Substitutions in a minibinder against an adhesin biosynthesis transcription regulatory protein

The target is an adhesin biosynthesis transcription regulatory protein from Gammaproteobacteria.

Target sequence: MRNLIQGGESVARFKLLLQLTKISSEGVQDALQDYLCKGYSDTASAALNGVQLSNFNRALHKLNDVAAIIEQIKDLDWQHLKSVK

Starting binder sequence: SEETNPRGEYLEPNSPESLRLRIAALQDELADFERRLNAGEGDPAALRKQIADIKEVIAYLQRMLAAAQ

Co-folded model of the target and the binder:
């Protein structure tokens, strides 16, 4: 799955994905967690945490890029695992 | 005491101005979700959850606004 789903992430997975980005704003991080882990809407997540929706959307795009790279790594690992006897 | 030097980069998250803008945005989204629910568009259980969540956040921000004034 390339795009992260609203309410579809565990907190643990979200925090690992976040570590692979340069996102430093606490408000943006909290908004992303509310959206991905608690399932709040994008507008509600941004509004609750005092961040502009455009900044939230840009940060979510960065997380989706990281998640896509992780899927590519998993695909390569799967190919490697299939070749191990 | 959010920003130590917020030279126009951010609104104070709890200023009355910031809170009013955020509440207005949520009220617009709430109206849209309610319209969709009443029109039978999408998944009604998901829409009801979104509506409940938005109302909870609006109520929280309204309390913050009252405290800031």
């Amino acid at each position: 799955m390339r795009n992260l789903i609203q309410g579809g992430e565990s907190v643990a997975r979200f925090k690992l994905l976040l570590q692979l980005t340069k996102i430093s704003s606490e408000g943006v991080q909290d908004a992303l967690q509310d959206y991905l882990c608690k399932g709040y809407s994008d507008t509600a997540s941004a509004a609750l945490n005092g961040v502009q929706l455009s900044n939230f959307n840009r940060a979510l795009h960065k997380l989706n890029d990281v998640a896509a790279i992780i899927e590519q790594i998993k695909d390569l690992d799967w190919q490697h695992l299939k070749s191990v006897k | 005491s959010e920003e130590t030097n917020p030279r126009g980069e951010y609104l104070e998250p709890n200023s009355p101005e910031s809170l009013r803008l955020r509440i207005a945005a949520l009220q617009d989204e709430l109206a849209d979700f309610e319209r969709r629910l009443n029109a039978g568009e999408g998944d009604p259980a998901a829409l009801r959850k979104q509506i409940a969540d938005i109302k909870e956040v609006i109520a929280y921000l309204q309390r913050m606004l009252a405290a800031a004034q």

All structures and binding changes described here are computational predictions, not measurements.

Mutant 1. The substitution p.Glu3Phe replaces a binder loop residue that has no steady contact with the target. The mutant should bind less tightly than the starting design, which remains the running best. It cannot be placed reliably on the target, so contacts do not explain the loss.

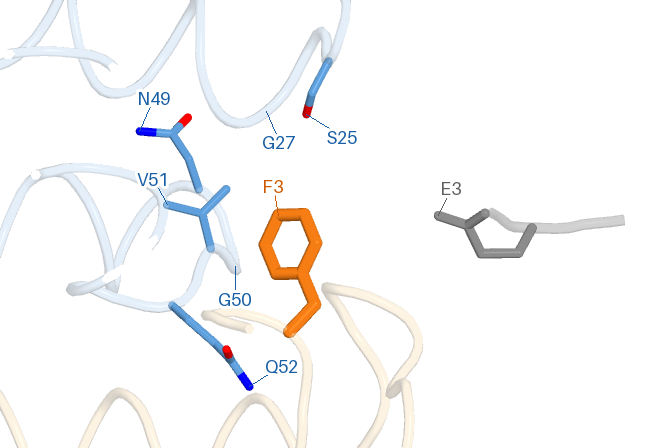
The p.Glu3Phe site on the earlier pose, with the old side chain gray, the new one orange, and target residues including Ser25 and Gln52 blue. The close-ups each come from a single predicted structure, whose polar contacts are dashed; a bond that most other predictions lack is treated as absent in the text.

Mutant 2. In binder helix 2, Ile54 only grazes target Ser41 and Ala44. When p.Ile54Glu is applied, binding should strengthen greatly, and this becomes the running best. Glu54 hydrogen-bonds to target Ser41, and the pose shifts. In the binder loop, Gly8 gains a backbone-to-backbone hydrogen bond with target Gln52, while Glu9 bonds to target Ser25 and the Gly27 backbone. The gain may owe more to this repositioning than to the carboxylate itself.

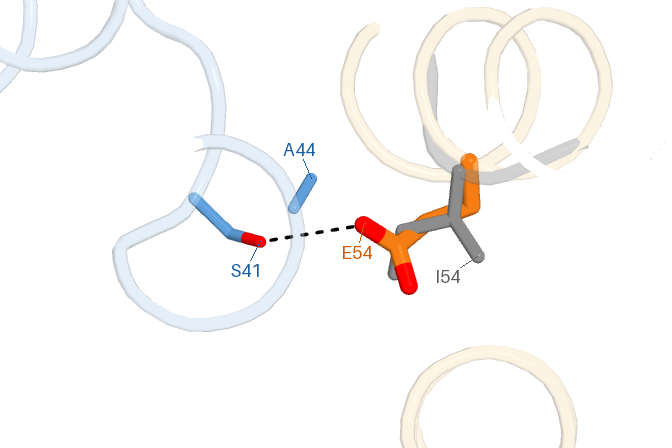
The p.Ile54Glu site with target Ser41 and Ala44.

Mutant 3. Here p.Thr4Trp changes a binder loop residue with no steady partner, and p.Glu54His replaces a hydrogen-bond partner of target Ser41. The pair is predicted to leave the binder far less able to bind. No dependable pose emerges, and either new ring could be responsible.

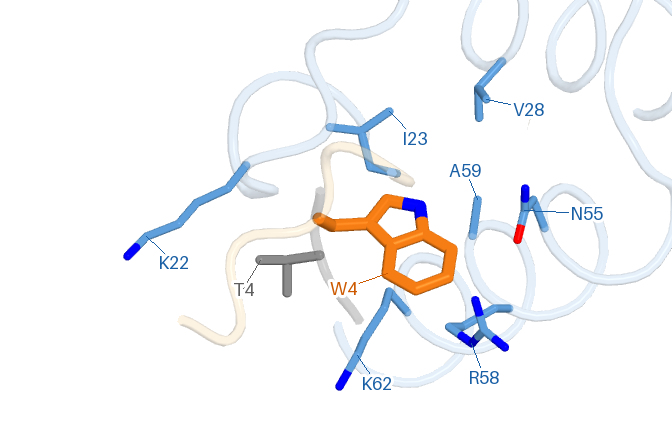
The p.Thr4Trp site with target residues including Lys22, Asn55 and Arg58.

Mutant 4. Both p.Leu26Arg and p.Glu29Lys fall in binder helix 1. Leu26 rests against target Thr43, Ala44 and Ala47, while Glu29 hydrogen-bonds to target Ser41 and Thr43, near the like-charged Asp42. The predicted outcome is a large loss of binding, with no reliable pose. Any attraction between lysine and target Asp42 is perhaps outweighed by disrupted hydrogen bonds or by placing a charge against small, largely nonpolar residues.

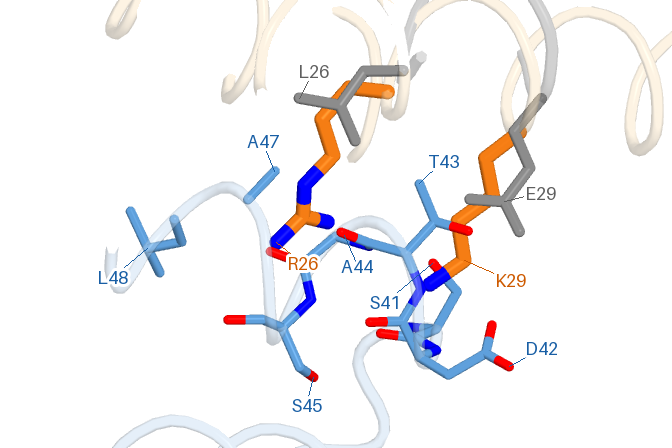
The p.Leu26Arg and p.Glu29Lys sites on the earlier pose, with target residues including Ser41, Asp42, Thr43 and Ala47.

Mutant 5. In binder helix 1, p.Arg22Phe replaces a residue that lies against target Ala47 and hydrogen-bonds to its backbone; in helix 2, p.Asp53Lys replaces one that contacts target Tyr40. One would expect this mutant to bind much more weakly than the running best. Its placement is uncertain. A phenyl ring cannot donate arginine's hydrogen bond, but the charge reversal may also contribute.

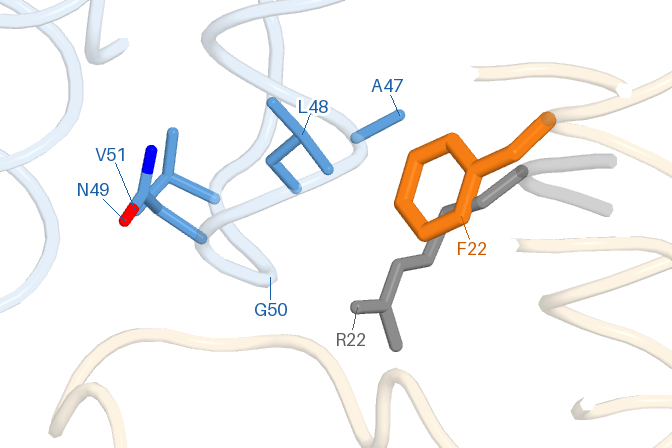
The p.Arg22Phe site with target residues Ala47 through Val51.

Mutant 6. The substitutions p.Pro6Trp and p.Phe33His alter a binder loop proline without steady target contact and a helix 1 residue that brushes target Ser41. The mutant should bind far less tightly than the running best. No trustworthy pose results. Since neither original residue touches much, the cost may lie in the binder's own conformation.

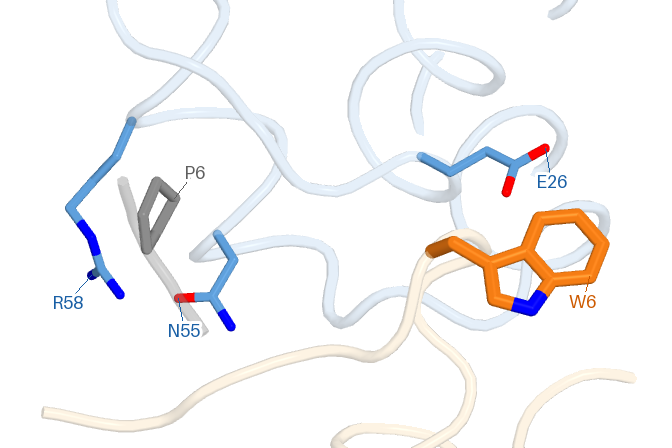
The p.Pro6Trp site on the earlier pose, with target Glu26, Asn55 and Arg58.

Mutant 7. Binder Asp53, in helix 2, lies against target Tyr40. When p.Asp53Trp is applied, binding should weaken sharply. Tryptophan contacts target Gly39 and Tyr40, and binder Gln50 gains a hydrogen bond to the target Gly39 backbone. However, binder Gly8 and Lys49 lose their bonds to the backbones of target Gln52 and Lys38, respectively. The bulky ring seems to add local contact at the expense of fit elsewhere.

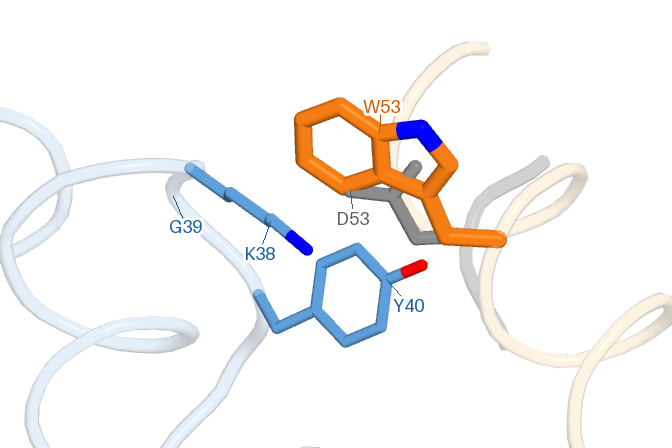
The p.Asp53Trp site with target Lys38, Gly39 and Tyr40.

Mutant 8. The substitution p.Ala46Trp enlarges a residue of binder helix 2 that has no lasting target contact. It is predicted to leave the binder about as able to bind, and is not carried forward. Tryptophan skims target Gln6, to which binder Gln50 gains a hydrogen bond. These contacts apparently add little.

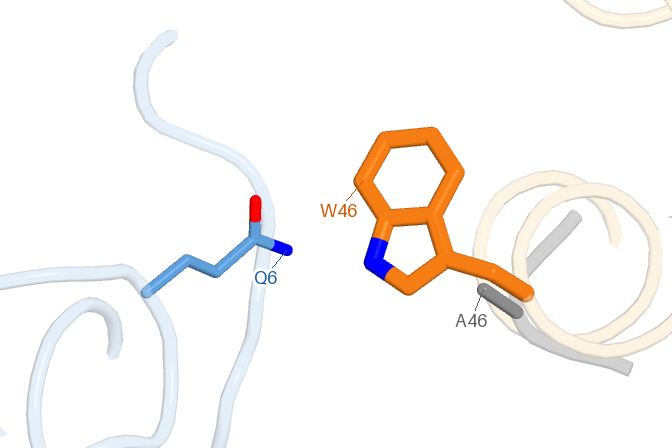
The p.Ala46Trp site with target Gln6.

Mutant 9. Together, p.Glu9Ser and p.Glu54Ser shorten two binder side chains: the first hydrogen-bonds to target Ser25 and the Gly27 backbone, the second to target Ser41. The computed outcome is a loss of binding. Neither serine holds a steady contact, the pose shifts, and binder Gly8 and Tyr10 lose their backbone bonds with target Gln52 and Gly50. Release of the loop plausibly explains the loss, though neither substitution is isolated.

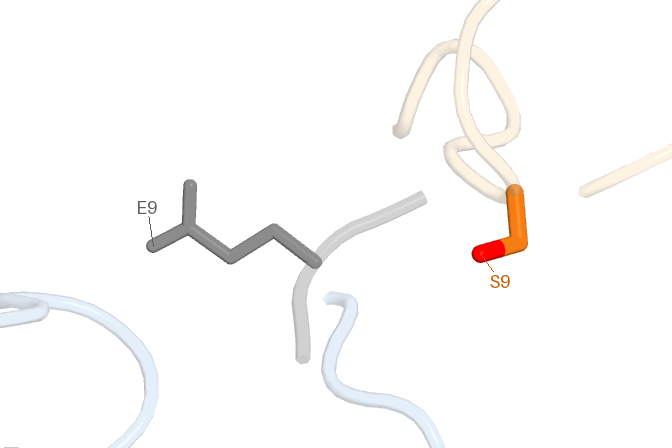
The p.Glu9Ser site, with the old binder overlaid on the new pose.

Mutant 10. In the binder helices, p.Leu26Ala trims the side chain covering target Thr43, Ala44 and Ala47, and p.Glu54Met replaces a hydrogen-bond partner of target Ser41. One would expect far weaker binding than with the running best. The complex has no reliable arrangement. Alanine may be too short to cover leucine's patch, although methionine could share the blame.

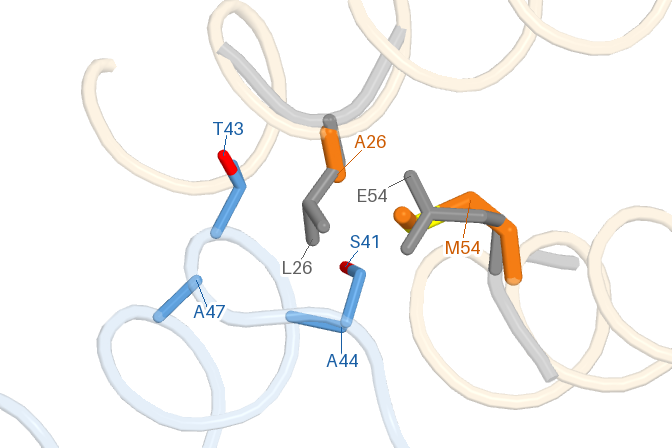
The p.Leu26Ala and p.Glu54Met sites on the earlier pose, with target Ser41, Thr43, Ala44 and Ala47.

Mutant 11. Here p.Thr4Glu changes a binder loop residue lacking steady contact, and p.Tyr60Lys replaces a helix 2 ring resting on target Leu48. The mutant should bind more tightly than the running best, and both substitutions are carried forward. Binder Glu4 remains unengaged, Lys60 keeps the contact with target Leu48, and binder Val57 now reaches target Ala44. Lysine's aliphatic stem may supply enough packing despite the like charge of nearby target Lys38, but the credit cannot be divided.

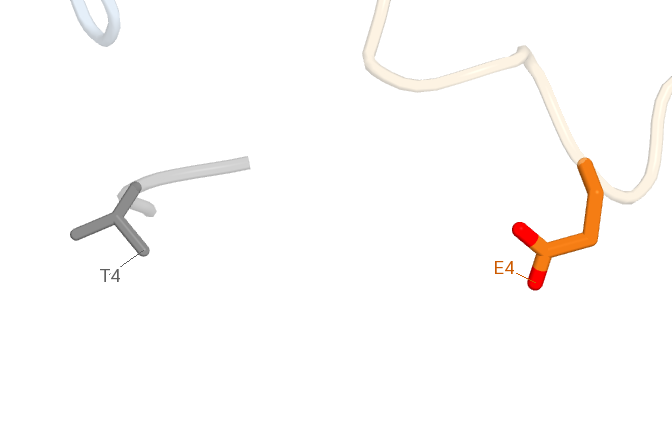
The p.Thr4Glu site, with the old binder overlaid on the new pose.

Mutant 12. Binder Ala25, in helix 1, has no steady partner, while Glu54 hydrogen-bonds to target Ser41. When p.Ala25Ile and p.Glu54Val are applied, binding should strengthen, giving a new running best. Isoleucine lightly touches target Thr43, and valine grazes target Ser41 and Ala44. Binder Glu56 gains a hydrogen bond to target Tyr40, while binder Leu61 leaves target Ala47. The hydrogen bond from position 54 thus appears dispensable here, and either substitution might improve how the helices sit.

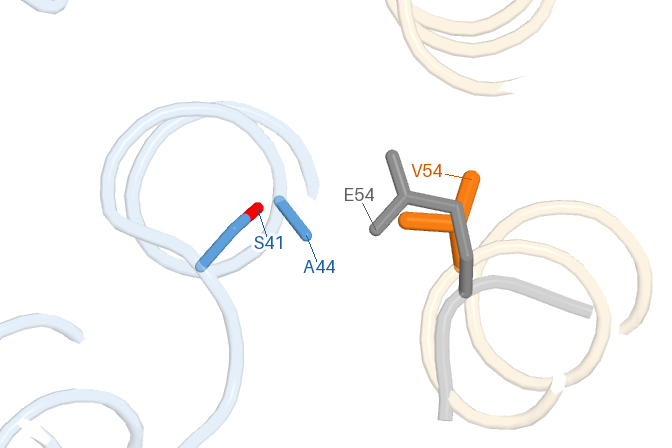
The p.Glu54Val site with target Ser41 and Ala44.

Mutant 13. In binder helix 1, p.Arg22His replaces the hydrogen-bond donor to the target Ala47 backbone, and p.Phe33Leu replaces a ring just reaching target Ser41. The pair is expected to leave the binder much less able to bind. Histidine touches target Ala47 without the bond, leucine has no steady contact, and binder Tyr10 loses its packing against target Gly50, Val51 and Gln52. These losses probably outweigh the contacts regained by binder Glu29 and Leu61 with target Thr43 and Ala47, respectively.

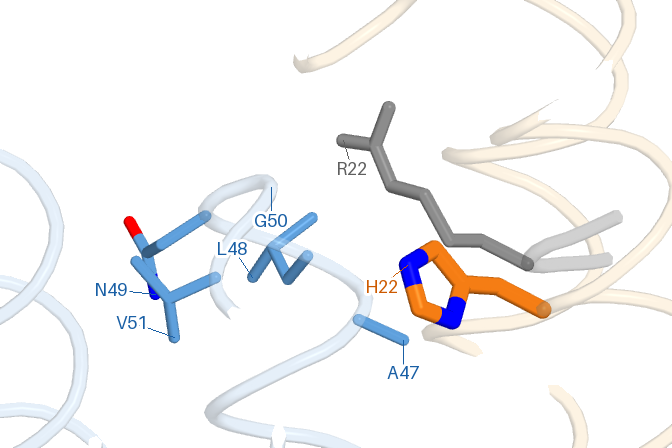
The p.Arg22His site with target residues Ala47 through Val51.

Mutant 14. Binder loop residue Tyr10 lies across target Gly50, Val51 and Gln52, sharing a backbone bond with the glycine, and binder Glu29 bonds to target Ser41 and touches Thr43. The predicted outcome of p.Tyr10Phe with p.Glu29Asp is a large loss of binding. The pose shifts: phenylalanine meets target Ile69, and aspartate forms a salt bridge with target Lys74. Although both changes are conservative, the original fit may need tyrosine's hydroxyl, glutamate's reach, or both.

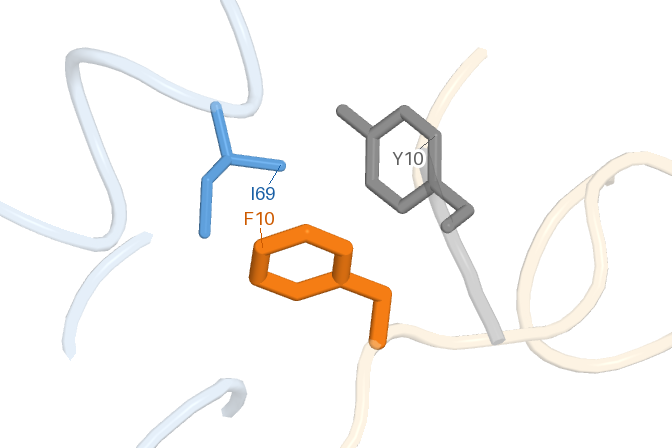
The p.Tyr10Phe site with target Ile69, the old binder overlaid on the new pose.

Mutant 15. The substitution p.Arg7Asn changes a binder loop residue with no persistent target contact. One would expect this mutant to bind about as tightly as the running best, which is retained. Asparagine also finds no partner, although binder Leu61 regains contact with target Ala47. The charge at this position probably matters little.

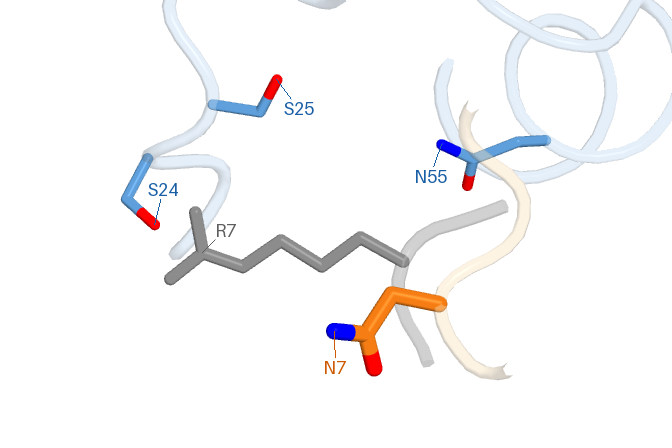
The p.Arg7Asn site with target Ser24, Ser25 and Asn55.

Mutant 16. Here p.Leu26Arg replaces the binder leucine against target Thr43, Ala44 and Ala47, and p.Glu56Asp shortens the helix 2 residue hydrogen-bonded to target Tyr40. The mutant should bind much less tightly than the running best. No dependable pose is found. As in mutant 4, arginine seems ill suited to this patch, though it is never tested alone.

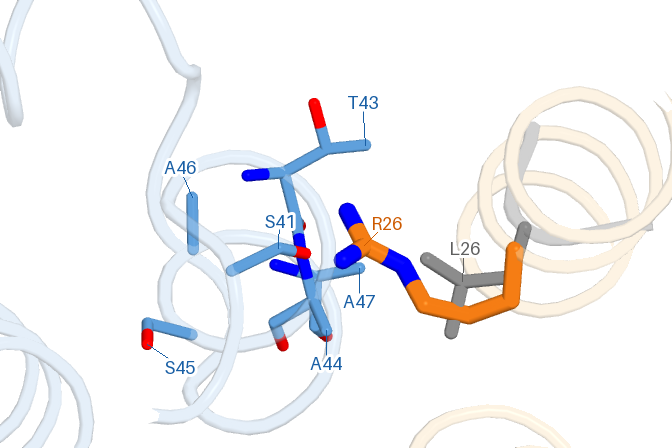
The p.Leu26Arg site on the earlier pose, with target residues including Thr43, Ala44 and Ala47.

Mutant 17. Binder Tyr10 covers target Gly50 through Gln52, and binder Leu61, in helix 2, rests on target Leu48. When p.Tyr10Thr and p.Leu61Asp are applied, binding should weaken greatly. The binder cannot be positioned with confidence. Removing the broad ring and setting a carboxylate beside a leucine are both plausible causes.

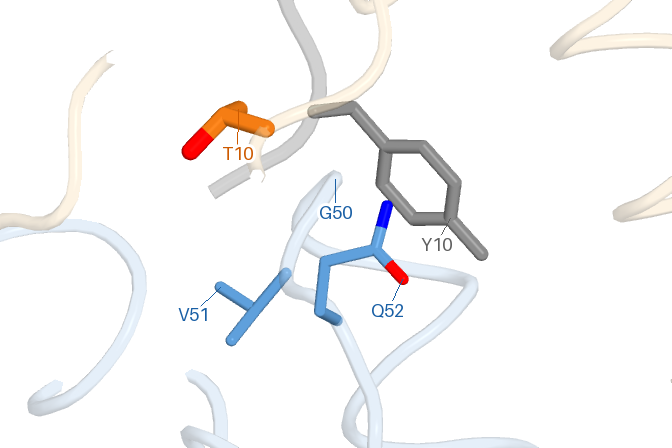
The p.Tyr10Thr site with target Gly50, Val51 and Gln52.

The overall best is mutant 12, which differs from the start by p.Thr4Glu, p.Ala25Ile, p.Ile54Val and p.Tyr60Lys. It is predicted to bind far more tightly than the start, with a confidently modelled interface.

Final binder sequence: SEEENPRGEYLEPNSPESLRLRIAILQDELADFERRLNAGEGDPAALRKQIADVKEVIAKLQRMLAAAQ

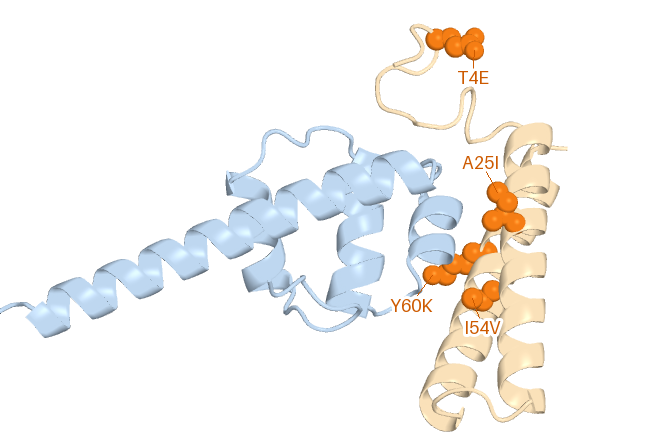
The final complex, with the target pale blue, the binder pale orange, and side chains that differ from the start as orange spheres.

The predictions favor a binder that covers target Thr43, Ala44, Ala47 and Leu48 with aliphatic side chains, supplied by Leu26, Val57, Leu61 and the stem of Lys60. Around this patch they favor long polar side chains that form hydrogen bonds: binder Arg22 to the target Ala47 backbone, Glu29 to target Ser41, Gln50 to target Gln6, and Glu56 and Lys60 to target Tyr40. They also favor an engaged binder loop, with the Gly8 and Tyr10 backbones paired to target Gln52 and Gly50, Glu9 reaching target Ser25, and tyrosine's packing preserved. Binder position 54 accepts glutamate or, alongside Ile25, valine.

The predictions disfavor tryptophan at binder position 53. Paired substitutions suggest, less certainly, avoiding charge at positions 26 and 61, charge reversal at 29 and 53, and shorter side chains at 9, 10, 22, 26 and 29.